The starting design was a helical minibinder of 94 residues, modelled against the molybdopterin synthase sulfur carrier subunit from Betaproteobacteria.

Target: MLHILYFGHLVDALGTASEDFELPQTQTTVAGLCAILAERGAVWHEALIGNKSLKITVNKQFVDTDNLLKDGDEVAFVAFMVG

Starting design: SFEAFDRLESLLEEMMESEKIDEEQYDEIKEIIKKILKMIKKEEDGRKLRRILGNIYGLAYMAVYDKNYSNEEFKKDIEENYEKYVELVKELKQ

Backbone model:
């Protein structure tokens, strides 16, 4: 299970501040996670794929999207821009 | 009733004075915000407050963990959100 946190305007836009997410396989990257979450709908796609200012942490360290994920990881998506 | 809202207001005032926050303060802010979000869930009128809470939560996280986020930026951003937060809570209390 991943522990996913959503900060900033994402809380209202996505309707949640956190979720537990089951990894589909052992080779899931941050980019892979974003792609899976983006398939939920247009708001998710715009927030996680379309937002060039998005910052991402894994276990409280800022990372690139090719970073591998494992069970127990905390993933935070941080977006403060409103316009 | 409004105990959680009042405590968050006090924490925001503390952060504005200190211009920084530690992990203990972040953890308390996290728990208080979770409690408030449960109280205002799915209300259309709660949309502005949910956005402000999301901002405060993210600013607290960044203040502890993002080394590129300055104390000066944090103080400015917290002050803006504090003013909006106080006004929205005042409307709820009426």
């Amino acid at each position: 299970m991943l522990h996913i946190l959503y900060f900033g305007h994402l809380v209202d836009a996505l309707g949640t501040a956190s979720e537990d997410f089951e990894l589909p396989q052992t080779q899931t990257t941050v980019a892979g996670l974003c792609a899976i979450l983006a398939e939920r709908g247009a708001v998710w796609h715009e927030a996680l794929i379309g937002n060039k200012s998005l910052k991402i942490t894994v276990n409280k360290q800022f990372v690139d999207t090719d970073n591998l994920l494992k069970d127990g990881d905390e993933v935070a998506f941080v977006a403060f821009m409103v316009g | 009733s409004f105990e959680a809202f009042d405590r968050l207001e006090s924490l925001l005032e503390e952060m504005m004075e200190s211009e920084k926050i530690d992990e203990e303060q972040y953890d308390e802010i996290k728990e208080i915000i979770k409690k408030i979000l449960k109280m205002i869930k799915k209300e259309e009128d709660g949309r502005k407050l949910r956005r402000i809470l999301g901002n405060i939560y993210g600013l607290a996280y960044m203040a502890v963990y993002d080394k590129n986020y300055s104390n000066e930026e944090f103080k400015k951003d917290i002050e803006e959100n504090y003013e909006k937060y106080v006004e929205l809570v005042k409307e709820l209390k009426q």

The binder met the target mainly through its third helix. At one end, its R47, R50 and R51 formed salt bridges with D12 on a target helix, while L37, from the binder's second helix, rested on target V11. Midway along, binder G54 made a backbone hydrogen bond with target G8. Binder Y57, L59, Y61 and M62 covered a largely hydrophobic patch made up of the target's F7, F62, A76, V78 and F80, and Y61 hydrogen-bonded to target T57. At the far end, binder Y65 and D66 engaged target K60 and K55, respectively.

Each candidate was made from, and compared with, the working design, the best one up to that point. All structures and effects described here were computed by structure prediction rather than measured.

## Candidate 1: K38P

Binder K38, in the second helix, had no steady contact with the target. Grafting K38P onto the starting design improved its predicted grip, and the mutation was kept. The proline made no lasting contact either, so the interface did not explain the gain. Proline tends to bend or end helices, and it may have adjusted the backbone beside binder L37.

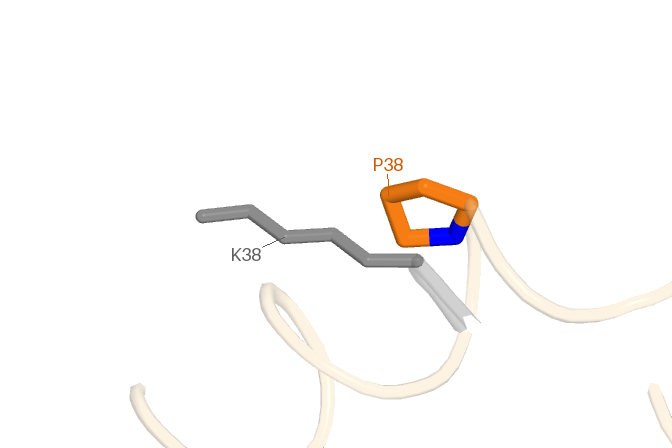
K38P, with no target residue near enough to draw; close-ups show old side chains in gray, new ones in orange and target residues in blue. Only one of the repeated predictions is pictured each time, with dashes for its possible hydrogen bonds; the description keeps to bonds found in a majority of the models.

## Candidate 2: Y65Q

Binder Y65, late in the third helix, lay against K60 in a target loop. Compared with the working design, Y65Q was predicted to reduce affinity sharply and was discarded. The complex could no longer be modelled with confidence. An aromatic ring offers a lysine's long side chain a broad surface, which flexible, polar glutamine probably could not replace.

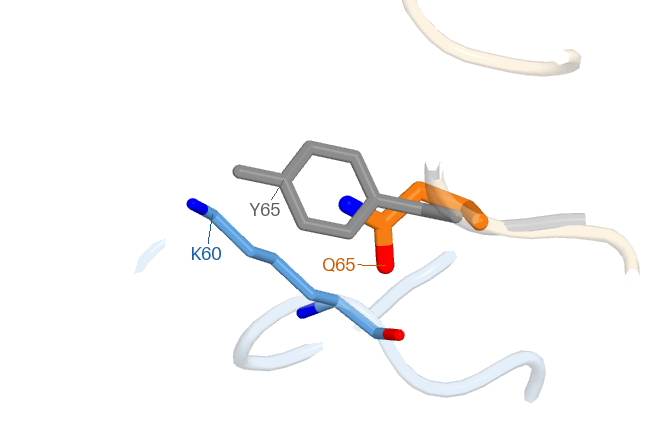
Y65Q with target K60.

## Candidate 3: Y57A

Binder Y57, in the middle of the third helix, rested on F7 in a target strand. For this binder, Y57A helped predicted binding greatly, and it joined the working design. The alanine still touched target F7. Tyrosine had plausibly been too bulky here, whereas a methyl group kept the hydrophobic contact and could let the helix settle closer.

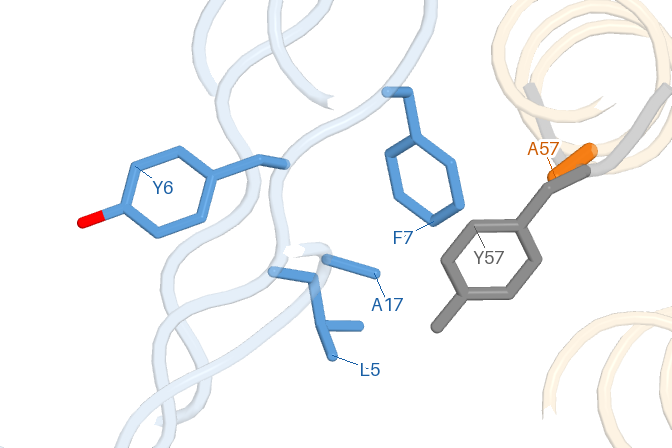
Y57A with target L5, Y6, F7 and A17.

## Candidate 4: G58S

The neighbouring binder residue, G58, only grazed target F7 and F80. When G58S was introduced, predicted binding was much weakened, so glycine stayed. The serine hydrogen-bonded to the backbone of target A79, and binder Y61 reached target V78, but binder L37 and R47 lost their packing against target V11 and D12. Even a small side chain seemed to lever the binder away from the target helix.

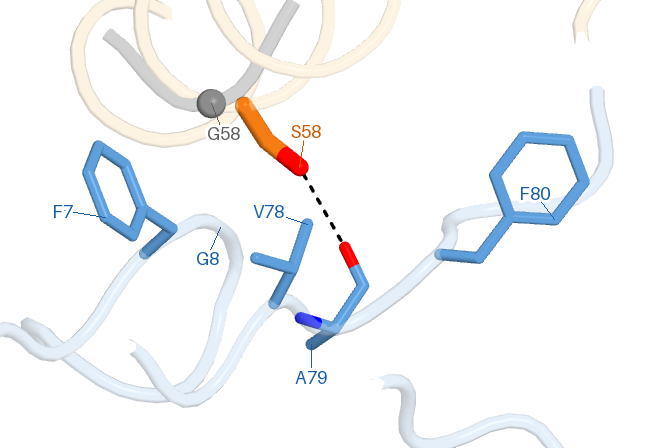
G58S with target F7, G8, V78, A79 and F80.

## Candidate 5: R47V

Binder R47, early in the third helix, lay against target D12 and formed a salt bridge with it. Grafting R47V onto the working design left its modelled grip about the same, and the mutation was not adopted. Valine kept the contact without the charge pairing. Binder R50 and R51 presumably supplied enough positive charge for the aspartate.

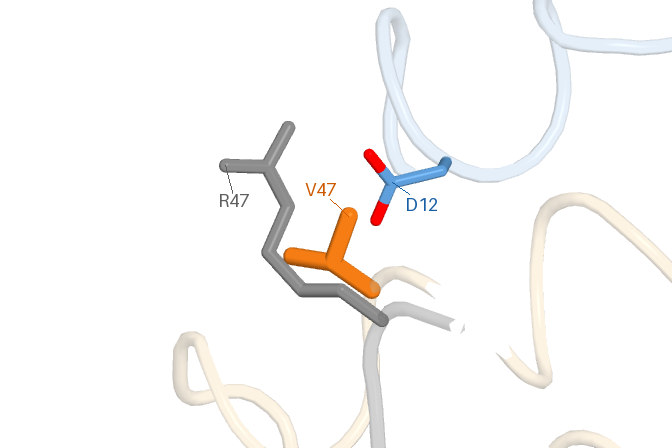
R47V with target D12.

## Candidate 6: R47S

R47S replaced the same partner of target D12 with a small polar residue. It was predicted to roughly preserve affinity, and the working design stood. The serine hydrogen-bonded to D12. That serine and valine served equally well suggested little demand for any one chemistry at this position.

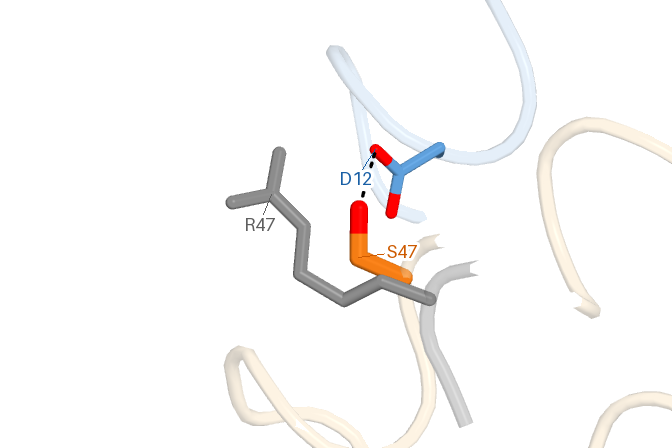
R47S with target D12.

## Candidate 7: N55D

Binder N55, in the third helix, brushed target G8, H9, F80 and M81. For this binder, N55D hindered predicted binding and was set aside. The aspartate lay against target F80. Because the two side chains are nearly the same shape, the likely cost was a negative charge beside a hydrophobic ring, or the loss of the amide's hydrogen-bond donor.

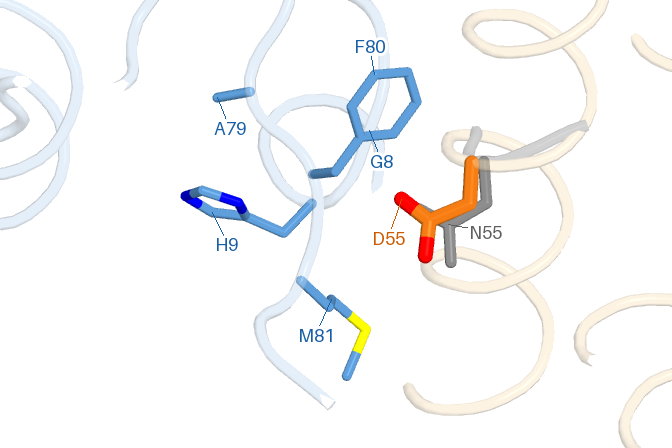
N55D with target G8, H9, A79, F80 and M81.

## Candidate 8: L37V

Binder L37 reached from the second helix to target V11. When L37V was introduced, modelled binding was greatly weakened, and leucine was retained. Valine made no steady contact with the target. Although also hydrophobic, it is a carbon shorter and apparently could not span the gap.

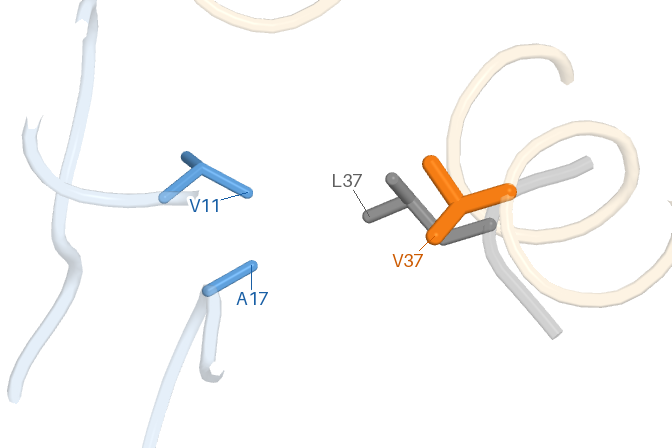
L37V with target V11 and A17.

## Candidate 9: N55M/G58L

Binder N55 lightly touched the target around H9 and F80, and binder G58 skimmed target F7 and F80. Grafting N55M/G58L onto the working design loosened its predicted grip severely, and both mutations were dropped. No reliable binding arrangement emerged. Their effects could not be separated, although the earlier result with serine made crowding at binder position 58 a reasonable suspect.

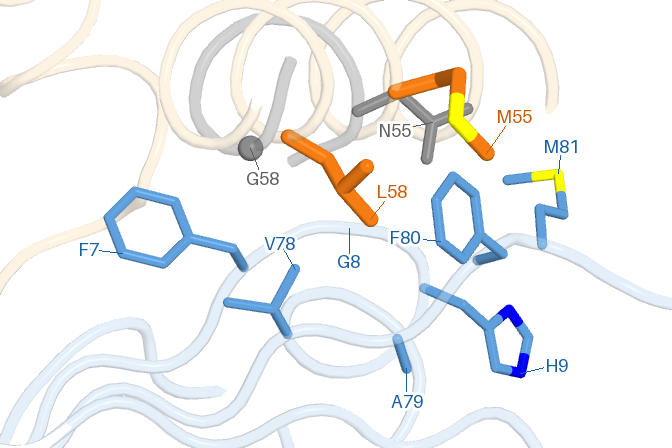
N55M/G58L with target F7, G8, H9, V78, A79, F80 and M81.

## Candidate 10: L59I

Binder L59, in the third helix, sat against F80 in a target loop. Compared with the working design, L59I was predicted to reduce affinity and was not kept. Isoleucine still touched F80, so no lost contact accounted for the decline. Its branching next to the backbone may have suited the helix, or the target's ring, less well.

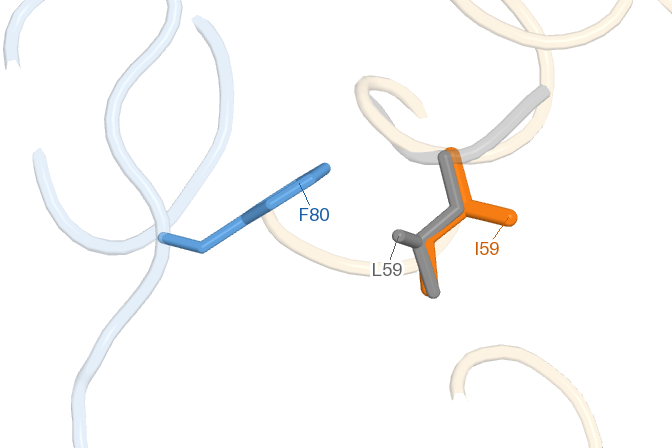
L59I with target F80.

## Candidate 11: I52V/L59Y

Two third-helix residues of the binder changed together: I52, which had no steady target contact, and L59, which rested on target F80. For this binder, I52V/L59Y helped predicted binding, and both were carried forward. V52 stayed clear of the target, while Y59 lay against F80. Pairing two aromatic rings was an attractive explanation, but neither mutation was tested alone, and valine might have contributed through the binder's internal packing.

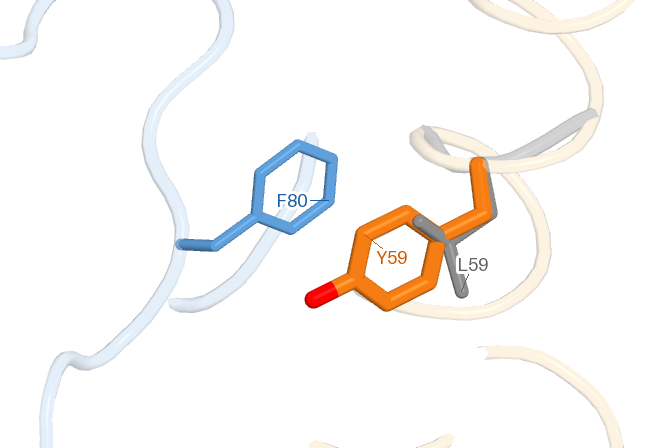
L59Y with target F80.

## Candidate 12: R47A

R47A cut the binder's R47, still salt-bridged to target D12, down to a methyl group. When it was introduced, predicted binding was left essentially unchanged, and arginine remained in the working design. Alanine only just reached D12, strengthening the inference that this particular salt bridge was dispensable.

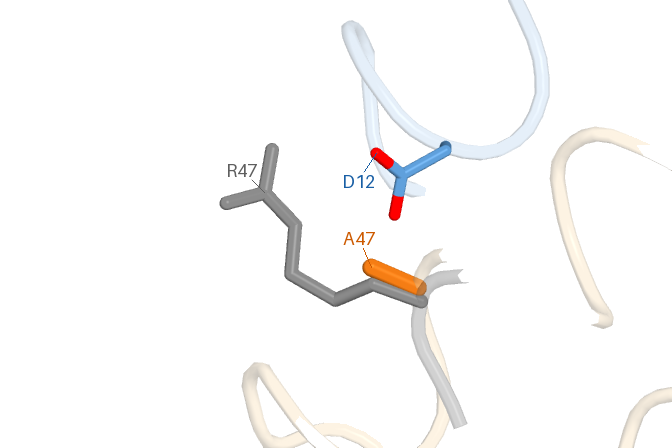
R47A with target D12.

## Candidate 13: G54P/M62F

Binder G54 made the backbone hydrogen bond to target G8, and binder M62 lay on target V78 and F80. Grafting G54P/M62F onto the working design greatly loosened its computed grip, and neither mutation was kept. The binder could not be placed with confidence. Proline lacks a backbone amide hydrogen and distorts helices, while phenylalanine is bulkier and stiffer than methionine, so either could have been responsible.

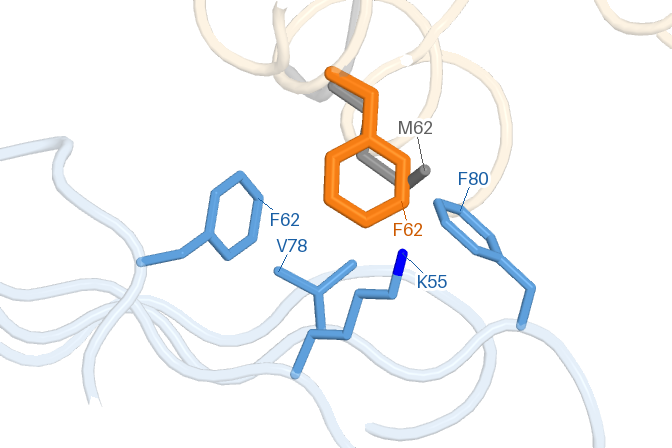
M62F with target K55, F62, V78 and F80.

## Candidate 14: R47H/G58I

Binder R47 paired with target D12, while binder G58 sat just within reach of target F7 and F80. Compared with the working design, R47H/G58I was predicted to reduce affinity steeply and was rejected. The modelled placement was again unreliable. Position 47 had tolerated varied replacements, and every candidate with a side chain at 58 had fared badly, which pointed to isoleucine without proving it the cause.

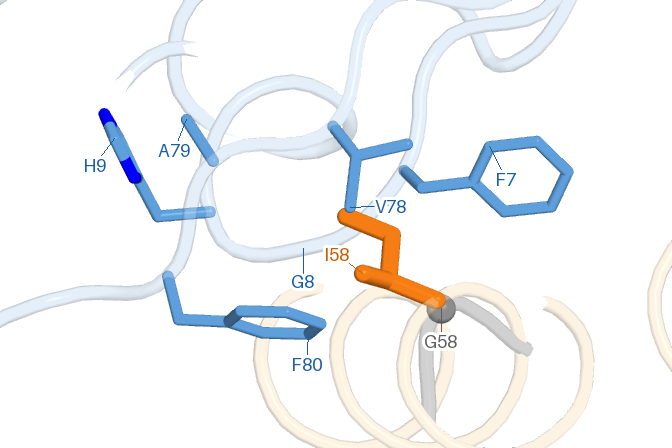
G58I, laid onto the earlier design's pose, with target F7, G8, H9, V78, A79 and F80.

## Candidate 15: Y61N/M62Y

Binder Y61 covered target F7, T57 and A76 and hydrogen-bonded to T57, while binder M62 contacted target V78 and F80. For this binder, Y61N/M62Y hindered predicted binding and was not adopted.

N61 kept the hydrogen bond and the F7 contact but gave up the packing on target T57 and A76. Binder Y62 extended to target K55 and F62, in addition to V78 and F80. Elsewhere, binder E23 gained a salt bridge with target K60 and binder K30 met target F7, but binder D66 lost its salt bridge to target K55. The new contacts apparently did not repay the losses, which could not be assigned to either mutation alone.

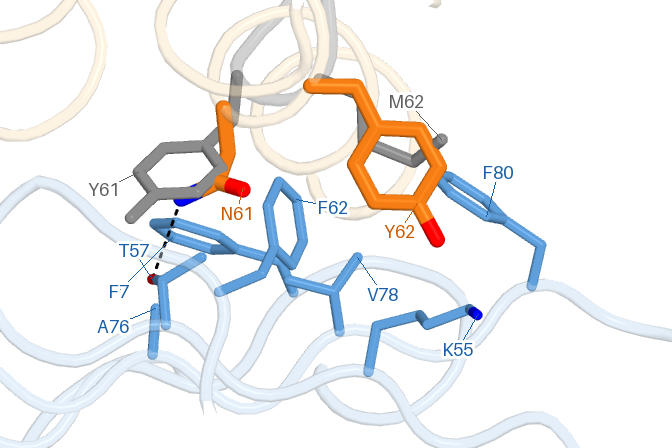
Y61N/M62Y with target F7, K55, T57, F62, A76, V78 and F80.

## Candidate 16: K34D

Binder K34, in the second helix, made no persistent contact with the target. When K34D was introduced, predicted binding was improved, and the mutation entered the working design. The aspartate only grazed target A17, but binder K30, a helical turn away, now lay on target F7. The benefit may have been indirect, with the reversed charge helping to position that lysine.

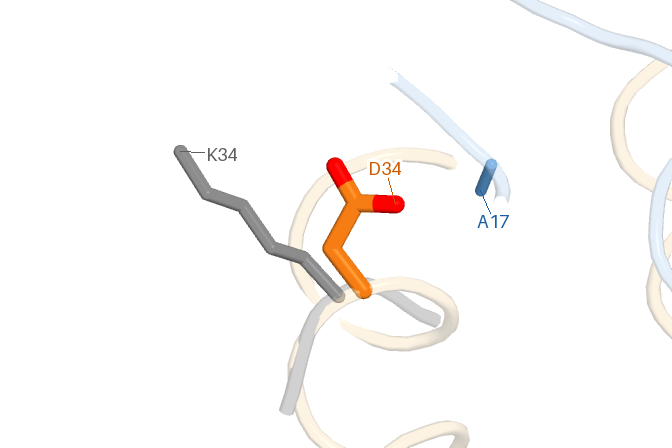
K34D with target A17.

## Candidate 17: N55Y

Binder N55 now lightly touched target G8, H9 and F80. Grafting N55Y onto the working design loosened its predicted grip considerably, so asparagine stayed. The tyrosine pressed on target H9 and F80 and hydrogen-bonded to the F80 backbone, but the whole binder shifted. Its R7 met target L5, while its Y26 and K30 left target F7 and its L37 left target V11. The large ring seemed to gain local contacts by displacing the second helix.

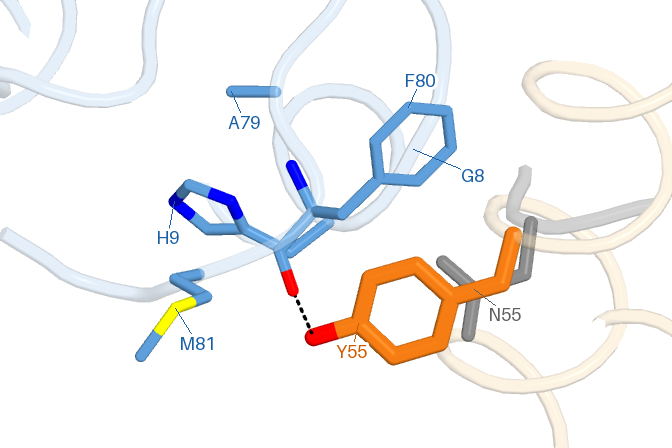
N55Y with target G8, H9, A79, F80 and M81.

## Candidate 18: R50K

Binder R50, in the third helix, lay against target D12 and formed a salt bridge with it. Compared with the working design, R50K was predicted to leave affinity much as it was, and it was not taken up. Lysine kept the contact but not the salt bridge, a loss that binder R47 and R51 probably cushioned.

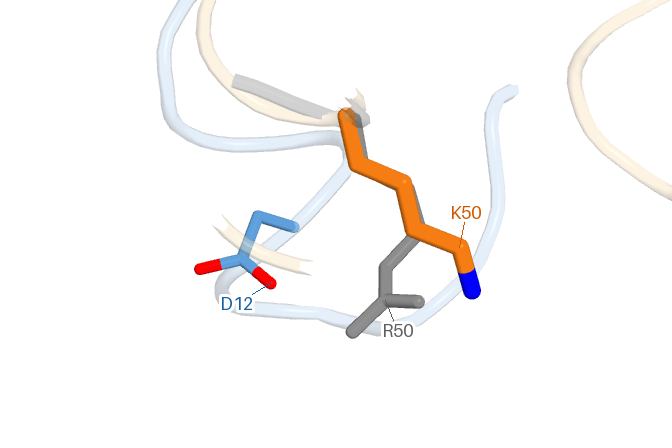
R50K with target D12.

## The final design and the target's preferences

The best design overall was candidate 16, carrying K34D/K38P/I52V/Y57A/L59Y. Its interface was modelled with confidence, and its predicted binding was far better than that of the starting design.

Final design: SFEAFDRLESLLEEMMESEKIDEEQYDEIKEIIDKILPMIKKEEDGRKLRRVLGNIAGYAYMAVYDKNYSNEEFKKDIEENYEKYVELVKELKQ

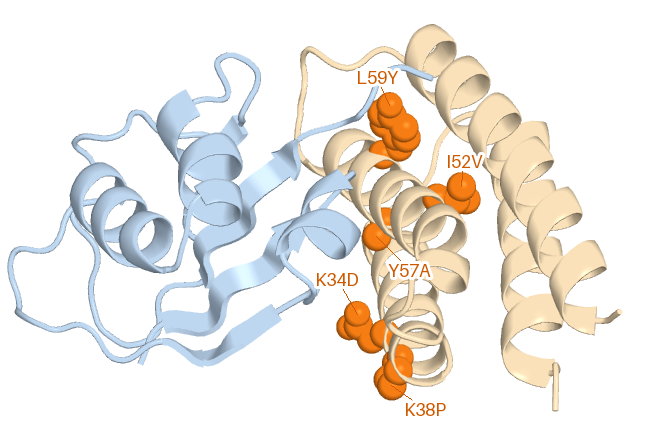
The final complex, with the target in pale blue, the binder in pale orange and side chains that differ from the start as orange spheres.

The predictions favored a third helix lying close to the target, with alanine at binder position 57 against target F7, glycine at 58 and a modest, neutral asparagine at 55. Binder G54 supplied the backbone bond to target G8, although it was never changed alone. Around this centre, the favored binder side chains were large and hydrophobic or aromatic: L37 reaching target V11, Y59 on target F80 (introduced with V52), Y61 and M62 across the target's strands, and Y65 against target K60. From the second helix, Y26 and K30 added cover for target F7, and D34 and P38 helped with little or no direct contact.

Binder arginines met target D12, and binder D66 met target K55, but the salt bridge from either R47 or R50 could be given up at little predicted cost. The predictions argued against a side chain at binder position 58, a negative charge or large ring at 55, tyrosine at 57, isoleucine at 59, a shorter residue at 37 and loss of the ring at 65. Above all, they disfavored new local contacts that came at the expense of the binder's close fit across the whole site.